# Fitting an antibody to an acidic helix and a hydrophobic sheet

This site on a YgiT-type zinc finger protein from Chloroflexota posed two chemical problems at once. A helix exposed aspartates, which are costly to bury without polar partners, while the neighboring strands exposed nonpolar side chains. The binder, an antibody Fv, had to span both. All structures and binding outcomes described here were computed predictions, not measurements.

Target sequence: MNEHVCRTCGGPLEAQRVTRLQQYAGHWYLIENVPALVCRQCGEQYFTPDAHDLVVDLVSGGGEPVRTEMVAVYDAERSST

Starting Fv: VH: QVQLQQSRAELARPGASVKMSCKASGYTFTSLLIQWVKQRPGQALEWIGYIITRSGITKNNQKFKDKATLTADKSSSTAYMQLSSLTSDDSAVYYCARDLTWDSYWGQGTTLTVSS VL: DIVLTQSPAILSVTPGDSVSLSCRASQSVILILHWYQQRSHESPRLLITYALSLGSGIPSRFSGNGSGTDFTLNINSVETEDFGMYFCQQSSEYPYTFGGGTKLEIK

Here is the predicted structure of the unmutated complex.
């Protein structure tokens, strides 16, 4: 194979900047413009160690967000009525 | 425009320490990390480590763990590298670089000469 | 540590020639391999990121390809400003490492 394949589905990988969803200490964060390899077939994302360290630093160190968003939260046991 | 301005050449004696600087401009200093690289004549480039400039957290190549200390000053938008216990093997050009991805920028290098 | 082996060590060409430079990794780096140019007395300059993607402002005569351990930098129709050193670098795992370089020189 001329390109490295996705570990999840075997599809081809492509370099992109993505919005990464990161959970830390019970909260969810969106980190925009993170470099990643993205599987063109299944969408799985792979990050370099330094990209991961930067993401963790932002969410764990209380970095100043550029904005905040309201998200709807649904409970599948209750909201299905 | 993005610039990384490194401090001028250093001449040092064995056993001394030197601290070189990398001043950033043209972007938000605290938004990315600063990488440090060593280049000796006729040898491969060596990755020293990086510093996350917002928090001061570092990742060092184990080879340089006791040699290089990376710091940053947010108020002056300047990253620093201190080299300790200098030997002739530390004679090299040292580069700082903003990130190694799509918009990578490198400083002009600081030459260190360690002479006995 | 991941060892990157570049070949040839020296490549002598005439402007207008097309060339290919090789970088081989001791283990798979996926696509997390980058190519740099360093002209004489200058700092390194990013050419190709993630094996395949042109760096910002880099001319299209440069291109990259490769698979898990074998990577190639191509320069179509070498120009006089292209002479210098070329390095590959991996950021797949710590410690990050560089290849030994290929010197592109005028014949």
């Amino acid at each position: 194979m001329n390109e490295h394949v996705c570990r999840t589905c075997g599809g081809p990988l492509e370099a992109q900047r993505v919005t990464r969803l990161q959970q830390y200490a019970g909260h969810w964060y969106l980190i925009e413009n993170v470099p990643a390899l993205v599987c063109r077939q299944c969408g799985e994302q792979y990050f370099t160690p330094d990209a991961h360290d930067l993401v963790v630093d932002l969410v764990s160190g209380g970095g100043e967000p550029v904005r905040t968003e309201m998200v709807a939260v649904y409970d599948a046991e209750r909201s299905s009525t | 425009q993005v610039q990384l301005q490194q401090s001028r050449a250093e001449l040092a004696r064995p056993g001394a320490s030197v601290k070189m600087s990398c001043k950033a401009s043209g972007y938000t200093f605290t938004s990315l990390l600063i990488q440090w690289v060593k280049q000796r004549p006729g040898q491969a480039l060596e990755w020293i480590g990086y510093i996350i400039t917002r928090s001061g957290i570092t990742k060092n190549n184990q080879k340089f763990k006791d040699k290089a200390t990376l710091t940053a000053d947010k108020s002056s938008s300047t990253a620093y590298m201190q080299l300790s216990s200098l030997t002739s093997d530390d004679s090299a050009v040292y580069y700082c670089a903003r990130d190694l991805t799509w918009d990578s920028y490198w400083g002009q290098g600081t030459t260190l000469t360690v002479s006995s | 540590d991941i060892v990157l082996t570049q070949s040839p060590a020296i490549l002598s060409v005439t402007p207008g020639d097309s060339v290919s430079l090789s970088c081989r990794a001791s283990q798979s780096v996926i696509l997390i391999l980058h190519w740099y140019q360093q002209r004489s007395h200058e700092s390194p300059r990013l050419l190709i990121t993630y094996a395949l993607s042109l760096g910002s402002g880099i001319p299209s005569r440069f291109s990259g390809n490769g698979s898990g351990t074998d990577f190639t930098l191509n320069i179509n129709s070498v120009e006089t400003e292209d002479f210098g050193m070329y390095f590959c670098q991996q950021s797949s795992e710590y410690p990050y490492t560089f290849g030994g370089g290929t010197k592109l020189e005028i014949k």

Numbering is sequential along each chain rather than by an antibody scheme. Binder residues are marked VH or VL, and unmarked residues belong to the target. Each design was made from, and compared with, the best so far, called the parent sequence.

## The VL loops and the strand face

Changing VL isoleucine 32 to lysine and VL tyrosine 50 to valine was predicted to be very harmful to binding. Both original residues had rested on Leu37 and Thr48, and the tyrosine also covered Ala15 and Pro35. No reliable pose emerged, but a charge and a shorter side chain plausibly suited this largely nonpolar patch poorly.

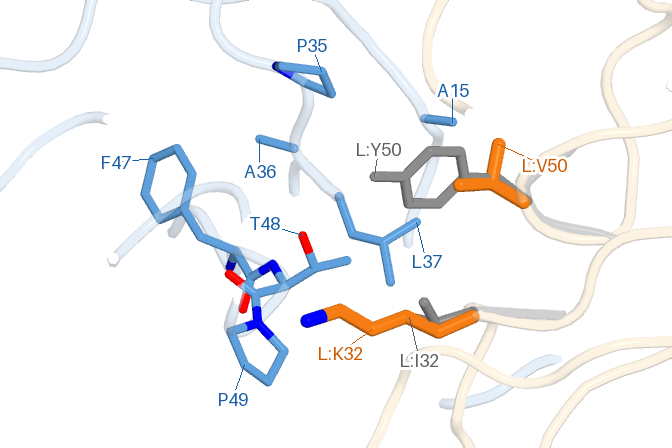
VL isoleucine 32 to lysine and tyrosine 50 to valine, overlaid on the parent pose near Pro35, Leu37 and Thr48, with old side chains gray, new ones orange and target residues blue. In every panel, a dashed line is a polar contact in that particular model; the discussion ignores those that don't recur across predictions.

The predicted outcome for VL serine 28 to arginine with VL isoleucine 32 to valine was a loss against the parent sequence. The serine had made no lasting contact. Valine may have covered Leu37 and Thr48 less fully, although the complex was too uncertain to show this.

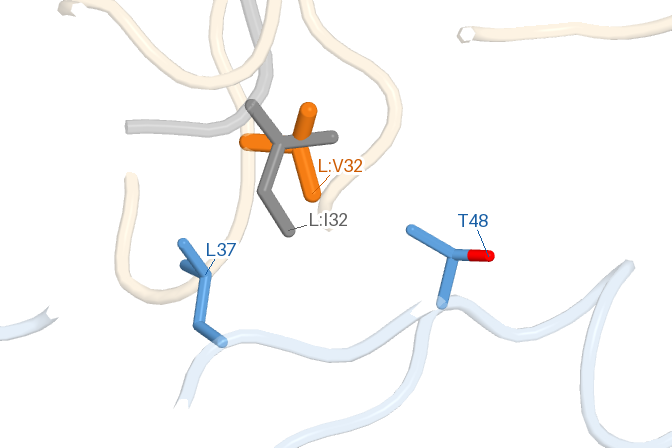
VL isoleucine 32 to valine beside Leu37 and Thr48.

A design combining VH isoleucine 57 to leucine, VL tyrosine 50 to phenylalanine, VL glutamate 93 to glutamine and VL tyrosine 96 to methionine gave roughly equal predicted affinity and was not kept. Phenylalanine retained the strand contacts, suggesting that the ring mattered more than its hydroxyl. Methionine still lay against Asp50 but lost the hydrogen bonds to it, while VL Tyr94 gained one to the Pro49 backbone. The other two positions remained peripheral.

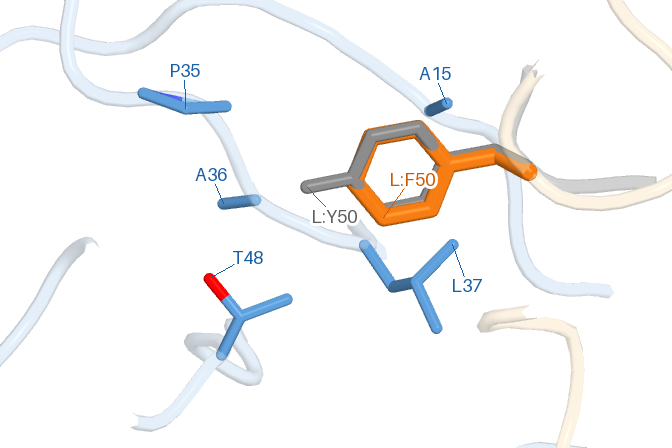
VL tyrosine 50 to phenylalanine beside Ala15, Pro35, Leu37 and Thr48.

## Around the acidic helix

Changing VH serine 55 to valine and VL isoleucine 30 to asparagine greatly weakened predicted binding. Valine could not replace the serine's hydrogen bond to Asp57, and asparagine put an amide where a hydrocarbon had met Leu37. Either mismatch could have explained the lack of a dependable pose.

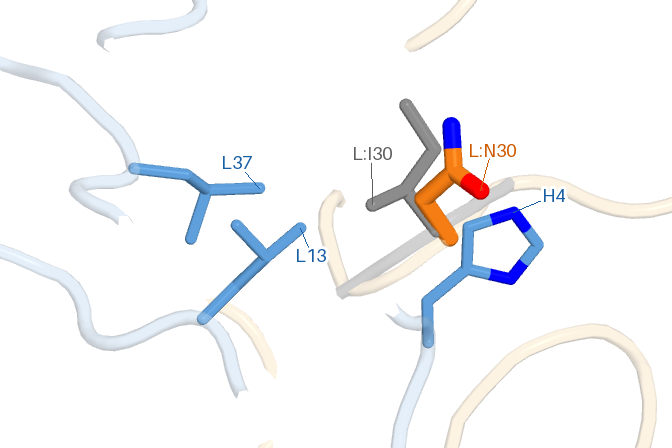
VL isoleucine 30 to asparagine, overlaid on the parent pose near Leu13 and Leu37.

For modelled binding, VL valine 29 to isoleucine with VL tyrosine 94 to valine was beneficial, and this design became the parent sequence. VL position 29 had no consistent contact before or after. In CDR-L3, VL Val94 stayed against Pro49 but gave up hydrogen bonds to Asp53 and the Asp50 backbone. VH Lys59 now formed a salt bridge with Asp53, VH Tyr50 bonded to the Asp50 backbone, and VH Leu33 met Asp50. The smaller residue may have let VH settle against the helix.

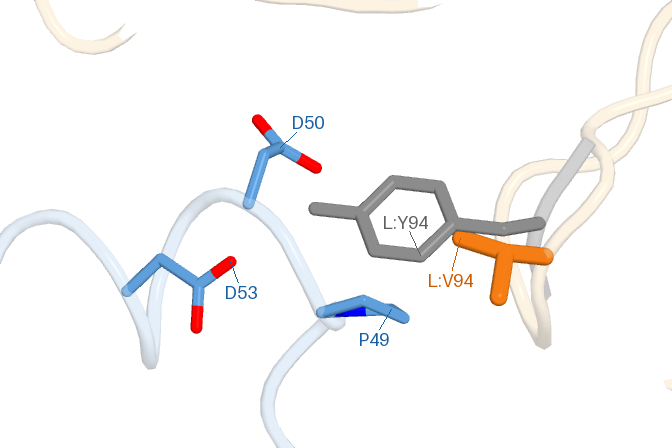
VL tyrosine 94 to valine beside Pro49, Asp50 and Asp53.

Against this new parent sequence, VH lysine 59 to arginine with VL serine 91 to glutamine was a predicted loss. The lysine had paired with Asp53, and the serine had grazed Thr48 and Pro49. Charge was conserved, so added bulk was a possible cause, but the pose was unresolved.

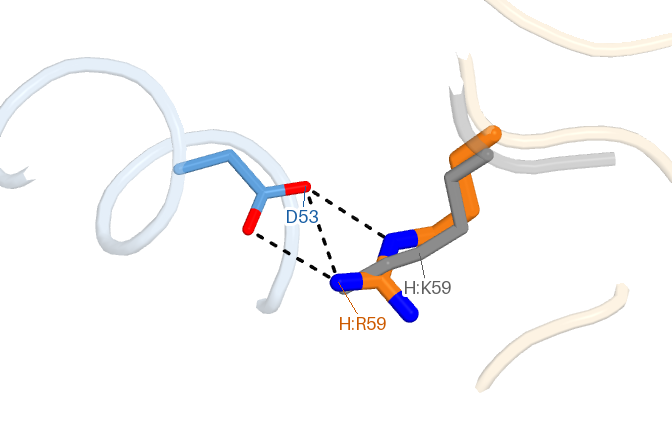
VH lysine 59 to arginine beside Asp53.

Together, VH leucine 32 to isoleucine, VH leucine 33 to valine, VH lysine 59 to tyrosine and VL glutamate 93 to methionine led to a large loss of predicted affinity. VH Leu32 and VL Glu93 had been marginal. Without a trustworthy structure, the likelier causes were removing the Asp53 salt bridge and shortening VH Leu33, which had lain across Asp50 and Leu54.

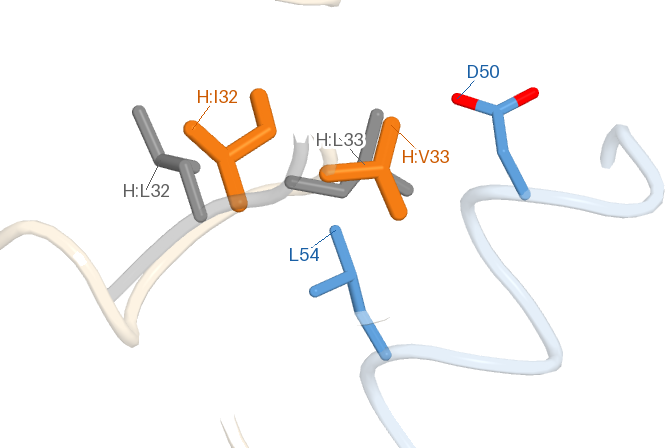
VH leucine 32 to isoleucine and leucine 33 to valine, overlaid on the parent pose near Asp50 and Leu54.

The consequence of VH isoleucine 52 to methionine with VL tyrosine 96 to tryptophan was much weaker computed binding. The isoleucine had sat against Asp53 and Asp57, and the tyrosine had hydrogen-bonded to both the side chain and backbone of Asp50. A larger ring without the hydroxyl may have disrupted this arrangement, though no firm pose confirmed it.

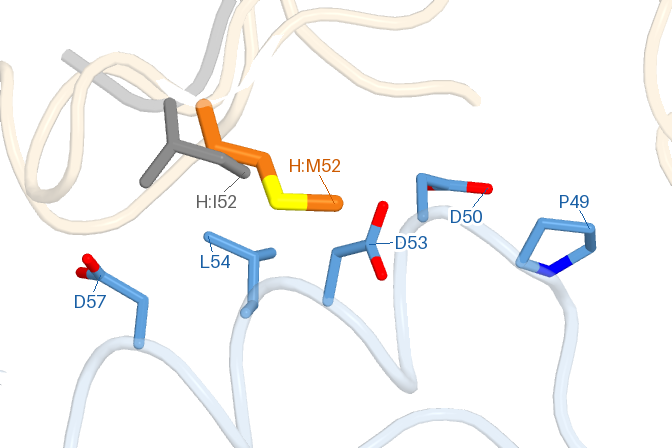
VH isoleucine 52 to methionine, overlaid on the parent pose near Asp53, Leu54 and Asp57.

Changing VH arginine 54 to lysine and VL serine 53 to threonine was predicted to do substantial harm. The arginine had formed a salt bridge with Asp57, whereas the serine only brushed Ala15. Lysine may have lacked the reach and branched bonding geometry of arginine, but its placement was uncertain.

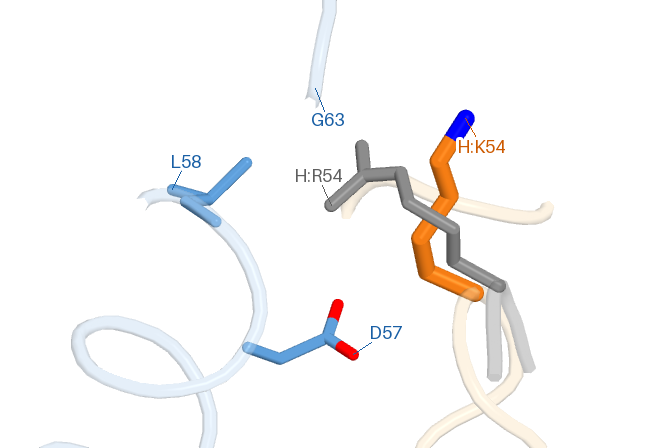
VH arginine 54 to lysine, overlaid on the parent pose near Asp57, Leu58 and Gly63.

The modelled outcome for VH isoleucine 52 to asparagine with VH lysine 59 to tyrosine was a large loss. No convincing complex formed. Both CDR-H2 residues had contacted Asp53, so the design probably sacrificed packing and charge pairing on the same stretch of helix.

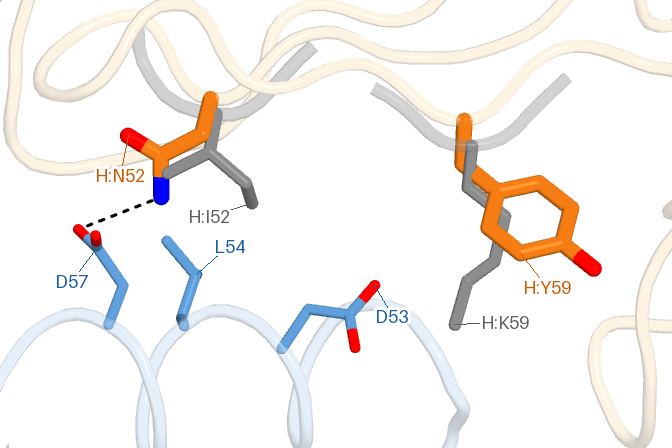
VH isoleucine 52 to asparagine and lysine 59 to tyrosine beside Asp53, Leu54 and Asp57.

## CDR-H3, CDR-L1 and the strands

A design with VH serine 55 to arginine, VH tryptophan 102 to glycine, VL leucine 31 to tryptophan and VL serine 53 to aspartate showed a steep fall in predicted affinity. It removed a hydroxyl bonded to Asp57 and a ring spanning Ala15, Gln16, Arg17 and Pro35. It also added bulk by Leu13 and Leu37 and a charge near Ala15. The pose was unreliable, and these effects could not be separated.

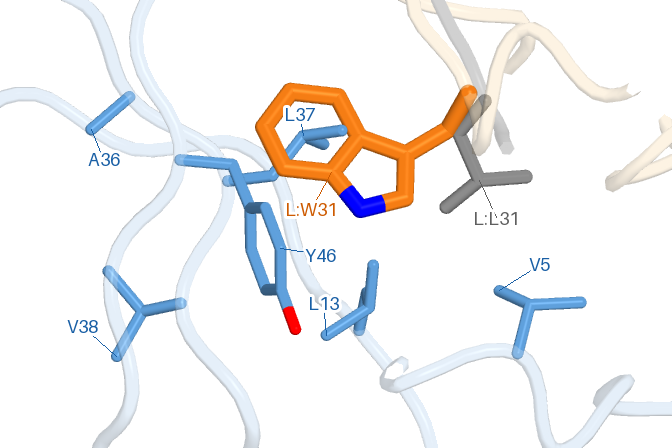
VL leucine 31 to tryptophan, overlaid on the parent pose near Leu13, Leu37 and Tyr46.

Changing VH tryptophan 102 to tyrosine alone sharply weakened predicted binding. The Fv could no longer be placed with confidence. This parent sequence apparently relied on the broad indole lying across Ala15 to Arg17 and Pro35, which a smaller ring could not replace.

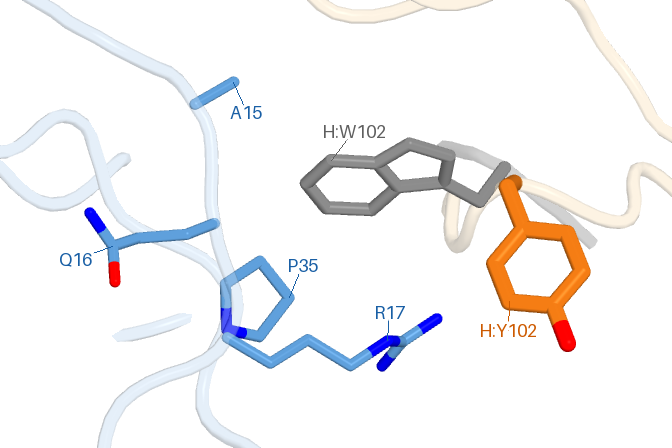
VH tryptophan 102 to tyrosine, overlaid on the parent pose near Ala15, Gln16, Arg17 and Pro35.

The combination of VH isoleucine 52 to leucine, VH tryptophan 102 to aspartate, VL isoleucine 32 to phenylalanine and VL serine 92 to aspartate benefited predicted binding and became the parent sequence. VL Phe32 reached beyond Leu37 to Tyr46, Phe47 and Thr48. VL Asp92 formed a salt bridge with Arg7, where serine had merely skimmed Pro49. VH Leu52 kept the contacts with Asp53 and Asp57, although VH Tyr50 stopped packing against Asp53. VH Asp102 made no stable contact, so the new VL interactions may have compensated for the missing indole, but no single change could be credited.

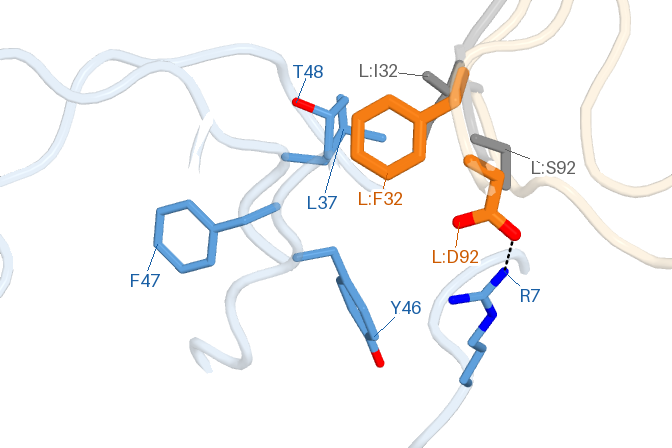
VL isoleucine 32 to phenylalanine and serine 92 to aspartate beside Arg7, Leu37, Tyr46, Phe47 and Thr48.

## CDR-H2 and the VL loops

Relative to that parent sequence, VH tyrosine 50 to phenylalanine with VL isoleucine 30 to asparagine was a large predicted loss. The tyrosine had hydrogen-bonded to Asp53 and the Asp50 backbone, which phenylalanine's ring could not do. The isoleucine had nestled among Val5, Arg7, Leu13, Leu37 and Tyr46. Both designs with asparagine there lacked a credible pose, though neither tested it alone.

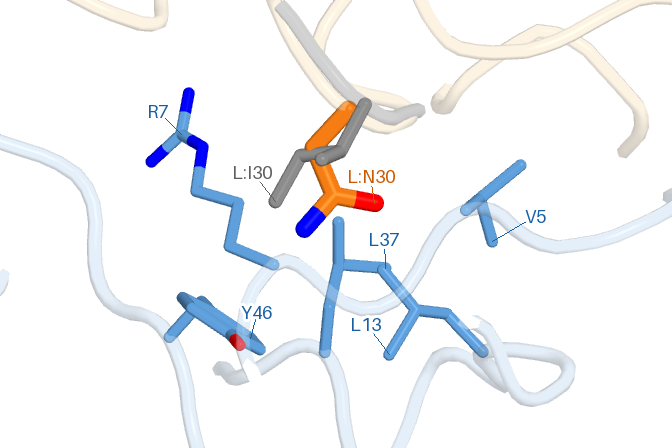
VL isoleucine 30 to asparagine, overlaid on the parent pose near Val5, Arg7, Leu13, Leu37 and Tyr46.

Reverting VH leucine 52 to isoleucine, VL phenylalanine 32 to isoleucine and VL aspartate 92 to serine, while changing VL valine 94 to arginine, lowered predicted affinity. The ring's contacts with Tyr46 and Phe47 disappeared, as did the Arg7 salt bridge, and VL Ile30 left Leu37. A new salt bridge from VL Arg94 to Asp53 apparently did not make up the difference.

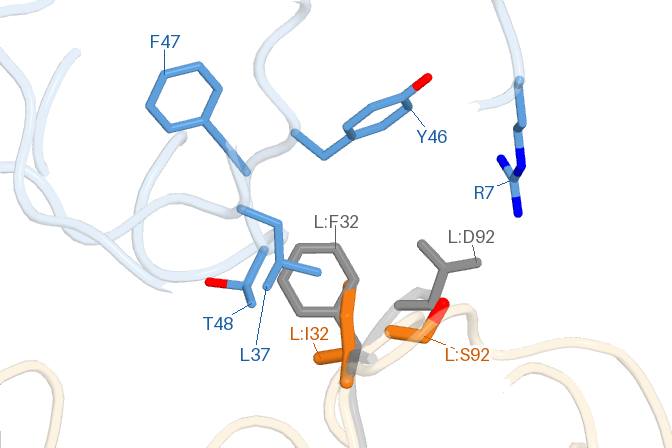
VL phenylalanine 32 to isoleucine and aspartate 92 to serine beside Arg7, Leu37, Tyr46 and Phe47.

The consequence of VH serine 55 to histidine with VL leucine 31 to serine was far weaker modelled binding. Histidine leaned on Gly62 instead of bonding to Asp57, and VH Leu52 and VH Arg54 also lost interactions with Asp57. VL Ser31 lost Leu13 and scarcely reached Leu37, which VL Ile30 no longer covered. Both halves of the interface seemed to loosen.

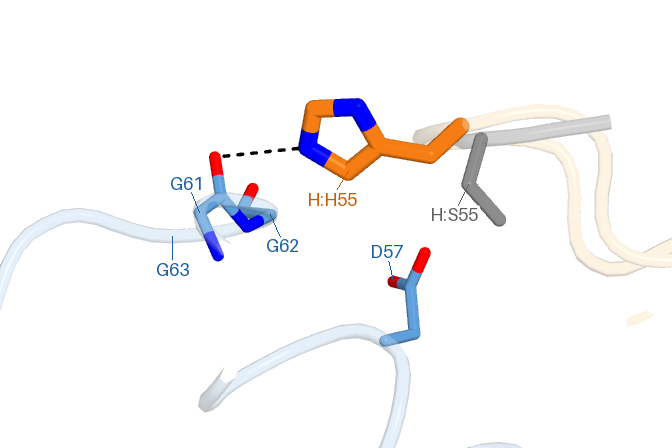
VH serine 55 to histidine beside Asp57, Gly61, Gly62 and Gly63.

## Along CDR-H3

Changing VH aspartate 99 to asparagine was beneficial for predicted binding and was carried into the parent sequence. Neither residue held a contact with the target, so the effect appeared indirect. VH Tyr50 gained a hydrogen bond to the Pro49 backbone and packed against Asp53 again, while VH Arg54 traded its Gly62 contact for a bond to the Gly61 backbone. Removing a negative charge may have eased the approach to the acidic helix.

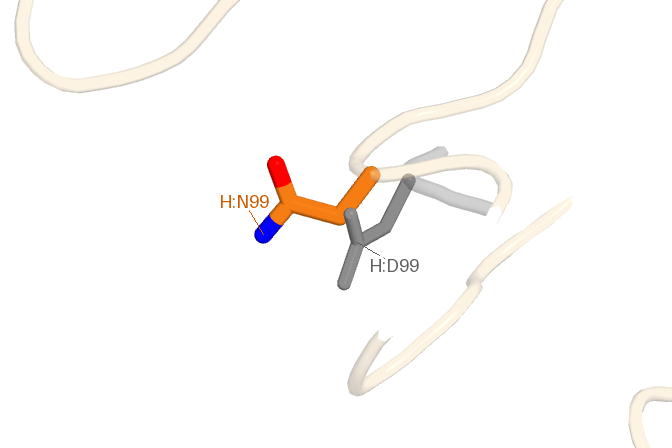
VH aspartate 99 to asparagine, with no target residue close enough to draw.

The predicted outcome for VH threonine 101 to alanine was a wash, and the parent sequence stayed. Alanine touched Pro35, where threonine had no persistent contact, but the addition was presumably too small to matter.

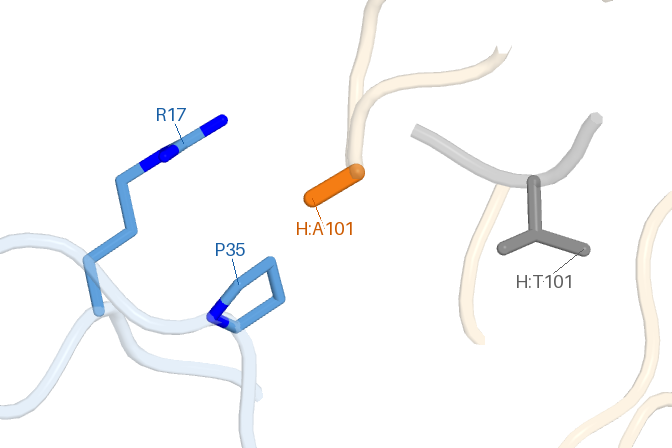
VH threonine 101 to alanine near Arg17 and Pro35, with the parent overlaid on the new pose.

## The whole interface

The best design came from changing VH aspartate 99 to asparagine, and its predicted binding was far better than that of the starting Fv. It carried VH Leu52, Asn99 and Asp102 with VL Ile29, Phe32, Asp92 and Val94. In its model, VH Asp102 also formed a salt bridge with Arg17.

Final Fv: VH: QVQLQQSRAELARPGASVKMSCKASGYTFTSLLIQWVKQRPGQALEWIGYILTRSGITKNNQKFKDKATLTADKSSSTAYMQLSSLTSDDSAVYYCARNLTDDSYWGQGTTLTVSS VL: DIVLTQSPAILSVTPGDSVSLSCRASQSIILFLHWYQQRSHESPRLLITYALSLGSGIPSRFSGNGSGTDFTLNINSVETEDFGMYFCQQSDEVPYTFGGGTKLEIK

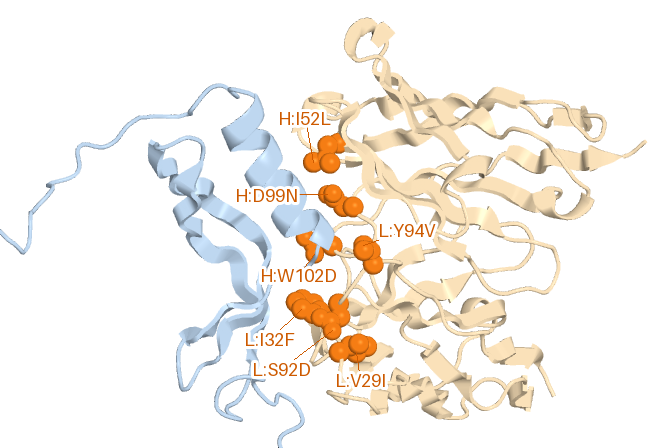
The final complex, with the target pale blue, the binder pale orange and side chains that differ from the start as orange spheres.

On the helix, the predictions favored well-placed polar partners: VH Tyr50 and VL Tyr96 at Asp50, VH Tyr50 and Lys59 at Asp53, and VH Arg54 and Ser55 at Asp57. Aliphatic residues packed around them, with leucines at VH 33 and 52 and a compact valine at VL 94. On the strands, they favored hydrophobic cover around Leu37 from VL Ile30, Leu31 and Phe32 and an aromatic ring at VL 50. Aspartates fitted where Arg7 or Arg17 could pair with them, while a neutral amide was preferred at VH 99.

The predictions argued against polar residues at VL 30 to 32, larger residues at VH 55, and assuming that lysine and arginine were interchangeable, although these warnings all came from combined changes. They also cautioned against shrinking VH Trp102, whose loss was tolerated only once other contacts had been added.